# Flavin-nucleotide-binding protein and a nanobody, one swap at a time

The target is the bacterial flavin-nucleotide-binding protein, possibly a single domain of it: MRRKEFEVRKKDQIEDVLKTAEVGYLAFNGPDGWPRITPLNFVYDGRVLWHGAIAGERFECLKADPRATFSAVGLYRYLPSHLASEENATSATAAFKSVLVRGRCRVIEDAEEKCAILNQIMAKYQPEGRYRKVSPQESIYSKVLLATGVYALTPEEMVGKFKFAQNKSEEDRRKIAAKLKEKGGPVDWIVAEEILKTLS

The binder is a nanobody, and the first reference is this starting design: QVQLQESGGGLVQAGGSLRLSCAASGYDVRFLLMGWYRQAPGKEREFVAAIISPSDIAYADSVKGRFTISRDNAKNTVYLQMNSLKPEDTAVYYCAAGRRISSEPDYWGQGTQVTVSS

Folding the sequences together gives this model.
């Protein structure tokens, strides 16, 4: 296998991105040979979990072929070229943590499990509450629970790509990290420390 | 608009501990870069700690091993646990927040005073 300095295989590091990313993207096969990609609000509990319509193109495509790839980005910072060079634009890059999850989608059929997942989604995106907890026993939810699908992607393969200037010289990595710390923003300090870790 | 309110500052003896809180409103702290800065009299404001996620945390060298930044998503609040405090830690502590792509904090709290007596 070709070894790449950006590749991450440690499960805990990949899962941290999945647990903290705001949105992700689900890619799946279309019948016309063109790939589909849609953004998802999701939660991660060892599976990628979301809700959606029980009809429409995504539903029919995944019914026909349940294979999907899910991607999310956690940390991201554009690194302008002038952090390394005042003249050479090719010094520009980005620092980021991204993950790619391949697996198979399936429908969650159990009413109690559906509601538990829906409440997890609500807690992630609406932590302030101000809604009645979703339950199969609540009459206000009876119609919507029949019309709403809850889906899981079970991971079969996971890989991260964590890029922190590992392909640059040690001199450039130190220079970039020092300049990021001069500006003093929270993302800059976190990225600077990740870059410096690549030197050891 | 994000608003930040610090609390938990005060007077403490050297070697003691304090926990600062930063309550955020107007946006979810899970999707912000949250951090702490401090400014001692006659000095420039300096970085203390930042958090994006449990794996994406940074500390200034002067506080590593003594300070811990953490987040409570249910309360939309970020904390700074400050242990083994030294007189050199005396400063006004500011909560700061920024969007993940910003290089500088977009929002600042009003600050809370921490005074460490010898």
């Amino acid at each position: 296998m070709r070894r790449k300095e950006f590749e991450v295989r440690k499960k805990d590091q990949i899962e941290d991105v999945l647990k903290t990313a705001e949105v992700g993207y689900l890619a799946f096969n279309g019948p016309d040979g063109w790939p589909r990609i849609t953004p998802l609000n999701f939660v991660y509990d060892g599976r990628v979990l979301w809700h959606g319509a029980i009809a429409g193109e995504r539903f029919e495509c995944l019914k026909a072929d349940p294979r999907a790839t899910f991607s999310a980005v956690g940390l991201y910072r554009y690194l302008p070229s002038h952090l390394a060079s005042e003249e050479n634009a090719t010094s520009a890059t980005a620092a980021f943590k991204s993950v790619l999850v391949r697996g198979r989608c399936r429908v969650i059929e159990d009413a109690e499990e559906k509601c538990a997942i829906l409440n997890q989604i609500m807690a992630k995106y609406q932590p302030e509450g101000r809604y009645r907890k979703v339950s199969p026993q609540e009459s206000i939810y009876s119609k919507v629970l029949l019309a709403t699908g809850v889906y899981a992607l079970t991971p079969e393969e996971m890989v991260g790509k964590f890029k922190f200037a590992q392909n640059k010289s040690e001199e450039d990595r130190r220079k970039i990290a020092a300049k990021l710390k001069e500006k003093g923003g929270p993302v800059d300090w976190i990225v600077a420390e990740e870059i410096l870790k690549t030197l050891s | 608009q994000v608003q930040l309110q610090e609390s938990g500052g005060g007077l403490v003896q050297a070697g003691g501990s304090l926990r600062l809180s930063c309550a955020a409103s107007g946006y979810d702290v899970r999707f912000l870069l949250m951090g702490w800065y401090r400014q001692a009299p006659g000095k420039e404001r300096e970085f203390v700690a930042a958090i994006i996620s449990p794996s994406d945390i940074a500390y200034a060298d002067s506080v590593k091993g003594r300070f811990t930044i953490s987040r409570d998503n249910a309360k939309n609040t970020v904390y700074l646990q400050m242990n083994s405090l030294k007189p050199e830690d005396t400063a006004v502590y500011y909560c700061a927040a920024g969007r993940r792509i910003s290089s500088e904090p977009d929002y600042w709290g009003q600050g809370t005073q921490v005074t460490v007596s010898s």

The structures here are computed, and so are the outcomes: each verdict is a predicted change in binding, never a measured one. Residues are numbered sequentially along each chain as shown.

## Trial 1: Ser103 to Thr

Ser103 sits in the binder's CDR3, where its backbone hydrogen-bonds with the backbone of the target's Gly185. The swap adds one methyl group and keeps the hydroxyl.

It is the Ser103 to Thr variant whose binding to the target is assessed here, and that binding is predicted to be on par with that of the reference, which stays as it is.

In the new model Thr103 rests against the target's Arg77, and the bond with Gly185 is gone. Elsewhere, binder Tyr27 gains a hydrogen bond to target Glu22, while binder Arg30 and Tyr37 lose theirs to the backbones of Lys124 and Gly184. Gains and losses plausibly cancel.

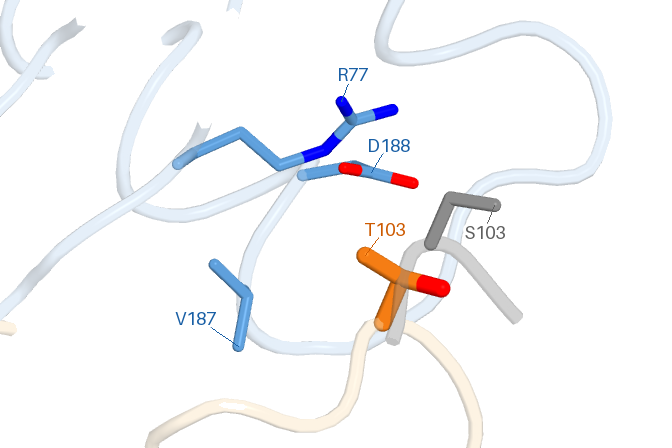
Ser103 to Thr in close-up, with the old side chain in gray, the new one in orange, and the target's Arg77, Val187 and Asp188 in blue. These views use one predicted model apiece and draw its polar contacts as dashes; the text goes by what most predictions agree on, which may be fewer bonds.

## Trial 2: Ile52 to Leu

Ile52, in CDR2, lies against the target's Ile190. Leucine has the same number of carbons and is just as greasy, but it branches one carbon further out.

Ile52 to Leu — predicted call: better, by a large margin. The swap is carried forward, and the reference now has Leu52.

Leu52 now meets the target's Leu75 instead of Ile190. In CDR1, Tyr27 bonds to Glu22, Asp28 touches Pro127 and Phe31 reaches Thr20. Those three gains also appeared in trial 1 without a better verdict, so they are a weak explanation by themselves. The likelier reason is that leucine's shape fits the greasy surface at Leu75 better.

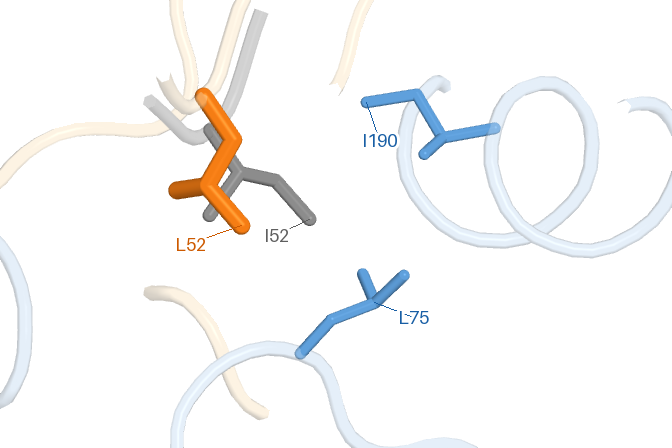
Ile52 to Leu in close-up, with the target's Leu75 and Ile190.

## Trial 3: Ser53 to Leu

Next door in CDR2, Ser53 is a small polar residue resting on the target's Thr20, close to the acidic Asp16. The swap makes it larger and greasy.

With Ser53 to Leu, this binder is predicted to grip the target worse. The reference keeps Ser53.

Leu53 does find contacts, with the target's Val17 and Thr20. But neighboring Ser55 loses its backbone hydrogen bond to Asp16 and its packing there, gaining only a hydrogen bond to Lys97. A bulky, nonpolar side chain probably suits this polar patch poorly and disturbs its neighbor.

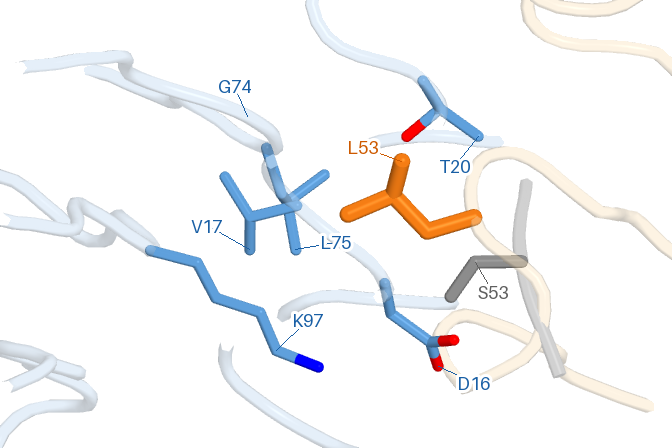
Ser53 to Leu in close-up, with the target's Asp16, Val17, Thr20, Gly74, Leu75 and Lys97.

## Trial 4: Phe31 to Asp

Phe31, in CDR1, lays its aromatic ring against the target's Thr20 and Lys124. The swap replaces the ring with a short, negatively charged side chain.

It is the Phe31 to Asp variant whose binding is assessed here, and that binding is predicted to be on par with that of the reference, which is unchanged.

Asp31 lies against the target's Glu22, a residue of the same charge. Binder Arg30 responds with a salt bridge to Glu22 and a hydrogen bond to the backbone of Tyr125, while Tyr27 loses its bond to Glu22 and Asp28 its contact with Pro127. Arg30's new salt bridge may offset the repulsion and the lost ring.

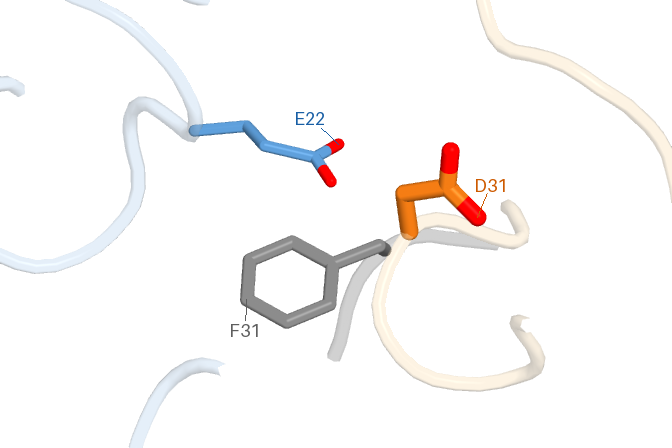
Phe31 to Asp in close-up, with the old binder laid onto the new pose and the target's Glu22 shown.

## Trial 5: Asp28 to Thr

Asp28, also in CDR1, touches the target's Pro127 with a charged side chain. Threonine is of similar size but neutral, and it carries a methyl group.

Asp28 to Thr — predicted call: better, again by a large margin. The reference now has Thr28 as well as Leu52.

Thr28 still packs against Pro127. Around it, Arg30 gains a hydrogen bond to the backbone of target Lys19, Phe31 touches Tyr125, and Ser53 bonds to Asp16. A likely reason is that a proline offers nothing for a negative charge to pair with, so a neutral side chain with a methyl group suits it better.

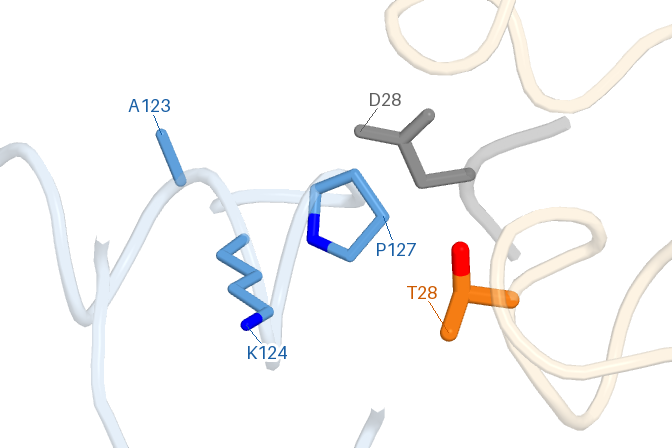
Asp28 to Thr in close-up, with the target's Ala123, Lys124 and Pro127.

## Trial 6: Arg30 to Glu

Arg30, in CDR1, now hydrogen-bonds through its side chain to the backbone of the target's Lys19 and lies along Lys124. The swap reverses its charge.

With Arg30 to Glu, this binder is predicted to grip the target worse. The reference keeps Arg30.

Glu30 makes no lasting contact with the target, and the whole pose shifts. Tyr27 moves from Glu22 to Glu128, Phe31 trades Ala21 for Ala123, and Thr28 replaces its packing on Pro127 with a backbone-to-backbone hydrogen bond. The simplest inference is that the shorter, negative side chain cannot replace what arginine did.

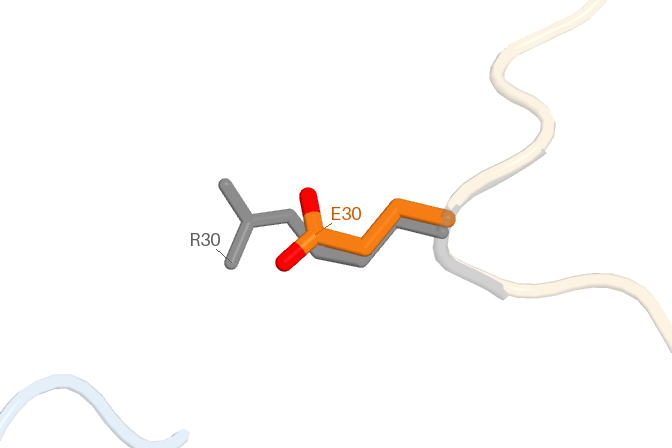
Arg30 to Glu in close-up, with the old binder laid onto the new pose and no target residue close enough to be drawn.

## Trial 7: Gly98 to Gln

Gly98 lies in CDR3. Having no side chain, it makes no lasting contact with the target. The swap introduces a long, polar, uncharged one.

It is the Gly98 to Gln variant whose binding is assessed here, and that binding is predicted to be stronger than that of the reference. The swap is kept: the reference now has Leu52, Thr28 and Gln98.

Gln98 packs against the target's Pro186 and Val187, and its side chain hydrogen-bonds to the backbone of Val187. In CDR2, Leu52 touches Thr20, Pro54 touches Asp16 and Ala58 touches Glu193. The likely reason is direct: a side chain now makes contacts where there were none.

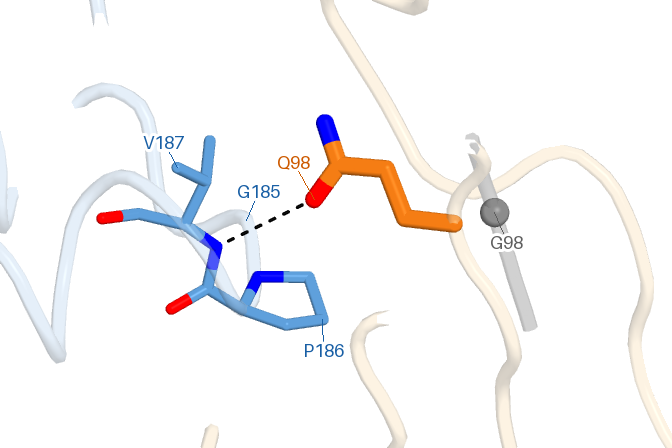
Gly98 to Gln in close-up, with the target's Gly185, Pro186 and Val187.

## Trial 8: Gly35 to Lys

Gly35, at the end of CDR1, comes only just within reach of the target's Pro186. The swap puts a long, positively charged side chain in this spot.

Gly35 to Lys — predicted call: worse, by a large margin. The reference keeps Gly35.

Lys35 finds no stable partner on the target. Tyr37 loses its hydrogen bond to the backbone of Gly184, Leu52 its contact with Thr20, and Ala58 its contact with Glu193. The position probably has no room for a long charged chain, which would then push its surroundings out of place.

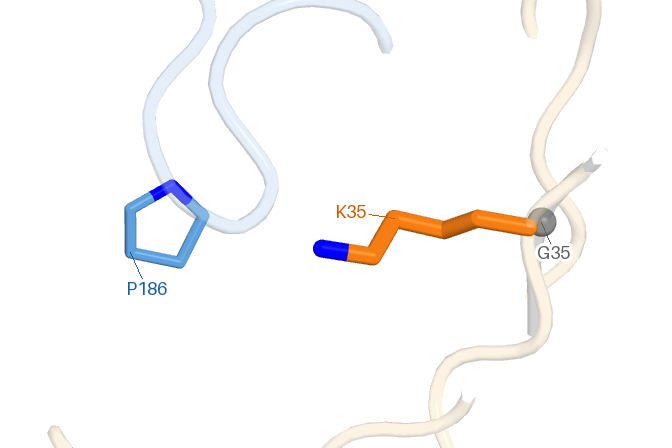
Gly35 to Lys in close-up, with the target's Pro186.

## Trial 9: Leu33 to Pro

Leu33, in CDR1, packs against the target's Pro186 and Val187. Proline is also nonpolar, but smaller and more rigid.

With Leu33 to Pro, this binder is predicted to grip the target about the same. The reference keeps Leu33.

Pro33 holds on to Val187 but not Pro186. Tyr37 also loses Pro186, Pro105 moves from Pro186 to Gly185, and Pro54 leaves Asp16. On contacts alone a loss might be expected, so they do not explain the even verdict.

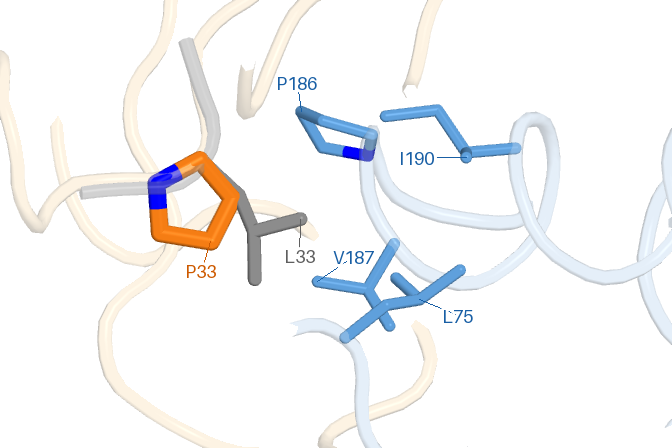
Leu33 to Pro in close-up, with the target's Leu75, Pro186, Val187 and Ile190.

## Trial 10: Arg30 to Phe

Arg30 still bonds to the backbone of the target's Lys19 and packs on Lys124. This swap gives up charge and hydrogen bonding for an aromatic ring.

It is the Arg30 to Phe variant whose binding is assessed here, and that binding is predicted to be weaker than that of the reference, which stays as it is.

Phe30 packs on the target's Thr20 and Lys124, but the bond to Lys19 is gone. Phe31, Leu52 and Pro54 lose their contacts with Ala21, Thr20 and Asp16 respectively. Surface contact seems not to make up for arginine's polar, charged end.

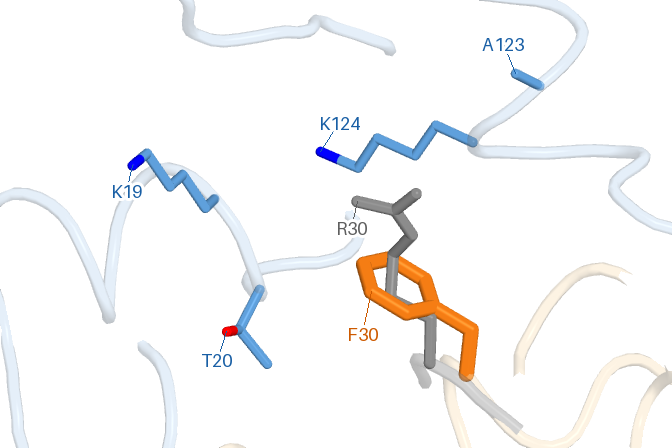
Arg30 to Phe in close-up, with the target's Lys19, Thr20, Ala123 and Lys124.

## Trial 11: Pro54 to Gly

Pro54, in CDR2, packs lightly on the target's Asp16. The swap removes the ring and leaves no side chain.

Pro54 to Gly — predicted call: no difference. The reference keeps Pro54.

Gly54 hydrogen-bonds to Asp16 through its backbone, while the side chain of Ser55 loses its own bond to the same residue. One bond to Asp16 appears to stand in for another.

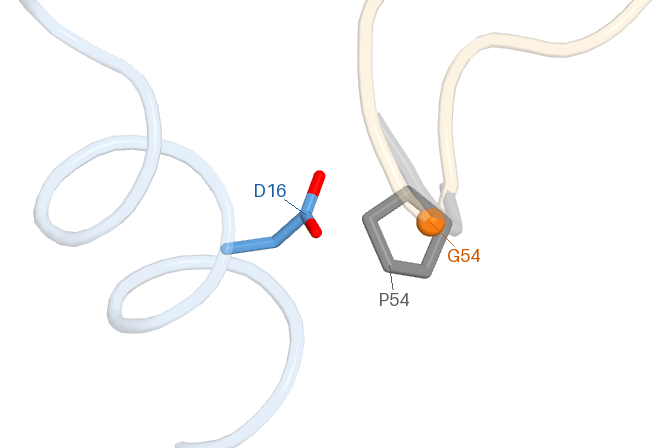
Pro54 to Gly in close-up, with the target's Asp16.

## Trial 12: Ile51 to Pro

Ile51, at the start of CDR2, makes only marginal contact with the target's Ile190. The swap puts a rigid ring into the backbone here.

With Ile51 to Pro, this binder is predicted to grip the target much worse. The reference keeps Ile51.

Pro51 has no lasting contact of its own. Tyr27 loses its bond to Glu22, Thr28 its packing on Pro127, and Tyr37 its bond to the backbone of Gly184, although Leu52 picks up Ile190 and Phe47 picks up Pro186. Since Ile51 touched so little, the harm probably comes from proline's rigidity disturbing the binder's own loop.

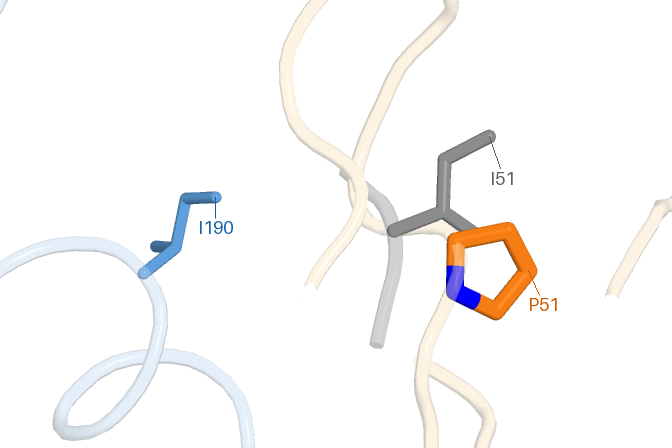
Ile51 to Pro in close-up, with the target's Ile190.

## Trial 13: Arg30 to Tyr

At Arg30, with its bond to the backbone of Lys19 and its packing on Lys124, the swap now brings in a ring that carries a hydroxyl.

It is the Arg30 to Tyr variant whose binding is assessed here, and that binding is predicted to be weaker than that of the reference, which does not change.

Tyr30 keeps the bond to the Lys19 backbone and packs on both Thr20 and Lys124, yet Phe31, Leu52 and Pro54 lose the same contacts as with phenylalanine. Glutamate, phenylalanine and tyrosine all lack arginine's positive charge, which is therefore a plausible common reason; acidic Glu22 is near enough for Arg30 to have paired with it in trial 4.

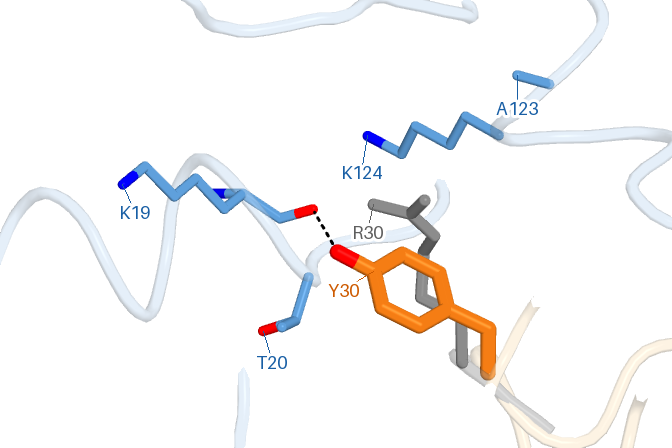
Arg30 to Tyr in close-up, with the target's Lys19, Thr20, Ala123 and Lys124.

## Trial 14: Asp56 to Tyr

Asp56, in CDR2, forms a salt bridge with the target's Lys97 and packs on Leu75, despite lying close to two target acids, Asp16 and Glu194. The swap trades its charge for a large aromatic ring.

Asp56 to Tyr — predicted call: worse, by a large margin. The reference keeps Asp56.

Tyr56 still packs on Lys97 and hydrogen-bonds to it, but the salt bridge is gone. Leu52 and Ser53 lose Thr20, and Pro54 loses Asp16. The missing negative charge opposite Lys97 is the likeliest reason, perhaps made worse by the ring's bulk.

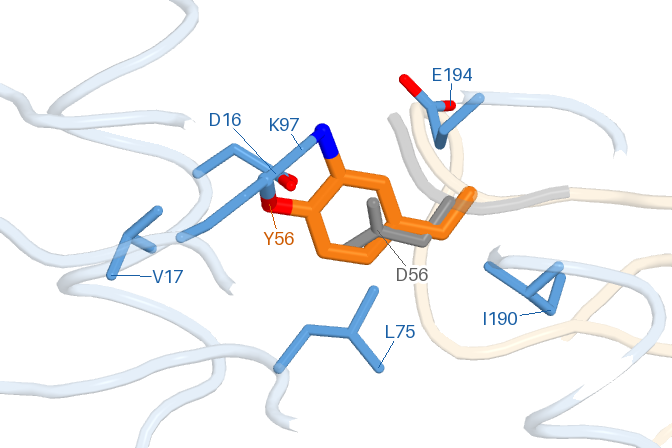
Asp56 to Tyr in close-up, with the target's Asp16, Val17, Leu75, Lys97, Ile190 and Glu194.

## Trial 15: Ser103 to Glu

In the current reference, Ser103 hydrogen-bonds through its backbone to the target's Lys183. The swap offers that lysine a negative charge.

With Ser103 to Glu, this binder is predicted to grip the target about the same. The reference keeps Ser103.

Opposite charges might be expected to pair, but the model shows no salt bridge: Glu103 only grazes Lys183, and the backbone bond is lost. That may be why the charge brings no predicted gain.

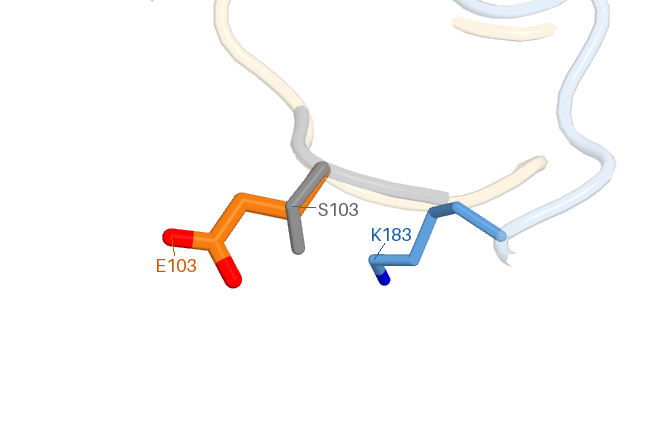
Ser103 to Glu in close-up, with the target's Lys183.

## Trial 16: Pro105 to Val

Pro105, in CDR3, packs on the target's Pro186. Valine is similar in size and also nonpolar.

It is the Pro105 to Val variant whose binding is assessed here, and that binding is predicted to be on par with that of the reference, which keeps Pro105.

Val105 packs on the same Pro186. One small greasy side chain seems to serve as well as the other.

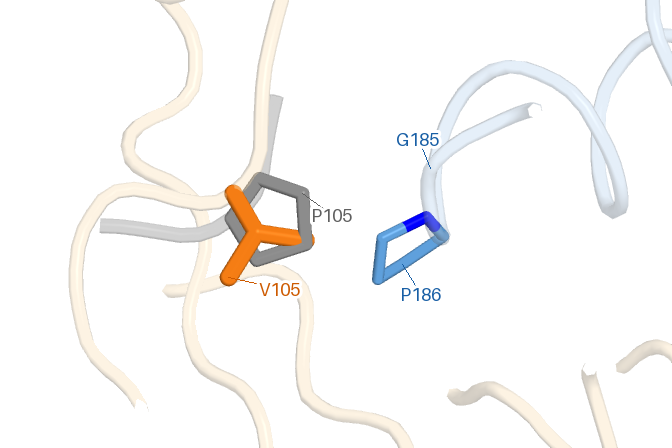
Pro105 to Val in close-up, with the target's Gly185 and Pro186.

## Trial 17: Pro54 to Tyr

Pro54 packs on the target's Asp16. Here the swap goes to a large aromatic side chain.

Pro54 to Tyr — predicted call: no difference. The reference keeps Pro54.

Tyr54 bonds to Asp16 through its backbone, as glycine did, and its ring gains no listed contact. Ser55 loses its packing on Asp16, while Asp56 touches Ile190. The side chain at this position seems to matter little.

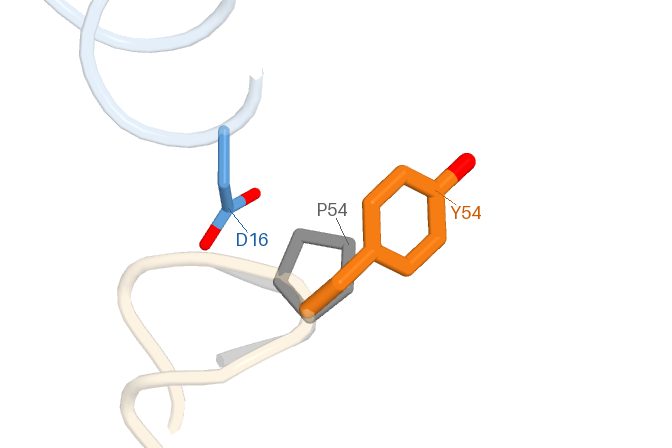
Pro54 to Tyr in close-up, with the target's Asp16.

## Trial 18: Ser55 to Thr

Ser55, in CDR2, holds the target's Asp16 with hydrogen bonds from both its backbone and its side chain, and packs on it. Threonine keeps the hydroxyl and adds a methyl group.

With Ser55 to Thr, this binder is predicted to grip the target about the same. The reference keeps Ser55.

Thr55 reproduces all of those contacts with Asp16. The extra methyl appears to be tolerated without adding anything.

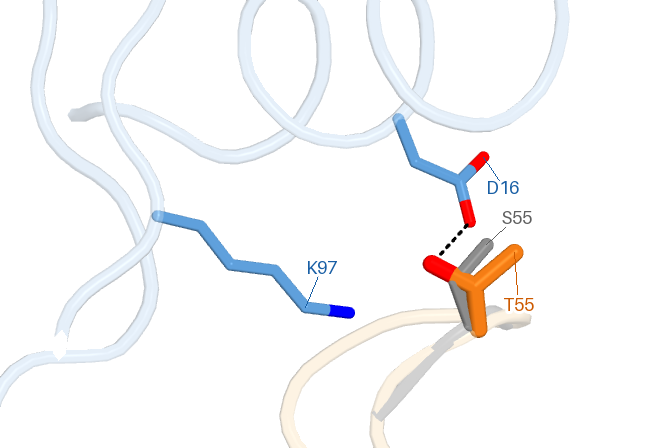
Ser55 to Thr in close-up, with the target's Asp16 and Lys97.

## The design that remains

The best design carries three swaps: Ile52 to Leu, Asp28 to Thr and Gly98 to Gln. Its binding is predicted to be far stronger than that of the starting design: QVQLQESGGGLVQAGGSLRLSCAASGYTVRFLLMGWYRQAPGKEREFVAAILSPSDIAYADSVKGRFTISRDNAKNTVYLQMNSLKPEDTAVYYCAAQRRISSEPDYWGQGTQVTVSS

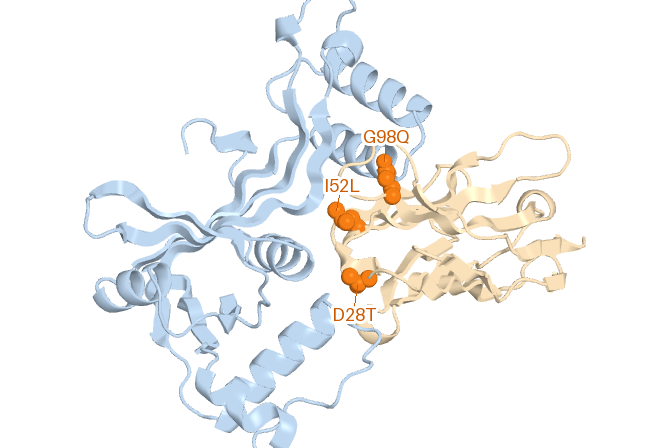
The whole final complex, with the target in pale blue, the binder in pale orange, and the side chains that differ from the start as orange spheres.

## What this target wants from a binder

The predictions favor a binder that meets a mixed surface with matching chemistry. In CDR2, position 52 wants a greasy side chain facing Leu75, with leucine favored over isoleucine. Position 56 wants a negative charge opposite Lys97. Position 53 is better small and polar near Asp16 than large and greasy. Position 55 works with either hydroxyl residue, serine or threonine, while position 54 accepts proline, glycine or tyrosine.

In CDR1, position 30 favors arginine over every replacement tried, and position 28 favors a neutral threonine over aspartate beside Pro127. Position 31 is less clear, since aromatic and acidic side chains came out even, with Arg30 apparently compensating. Position 33 tolerates leucine or proline.

In CDR3, glutamine at position 98 is favored for reaching Pro186 and the backbone of Val187. Position 105 needs only a modest nonpolar side chain on Pro186, and position 103 gained nothing from threonine or glutamate.

The swaps to avoid are a long charged side chain at position 35 and proline at position 51. Both residues barely meet the target, yet changing them is predicted to cost a great deal, probably because they help shape the binder itself.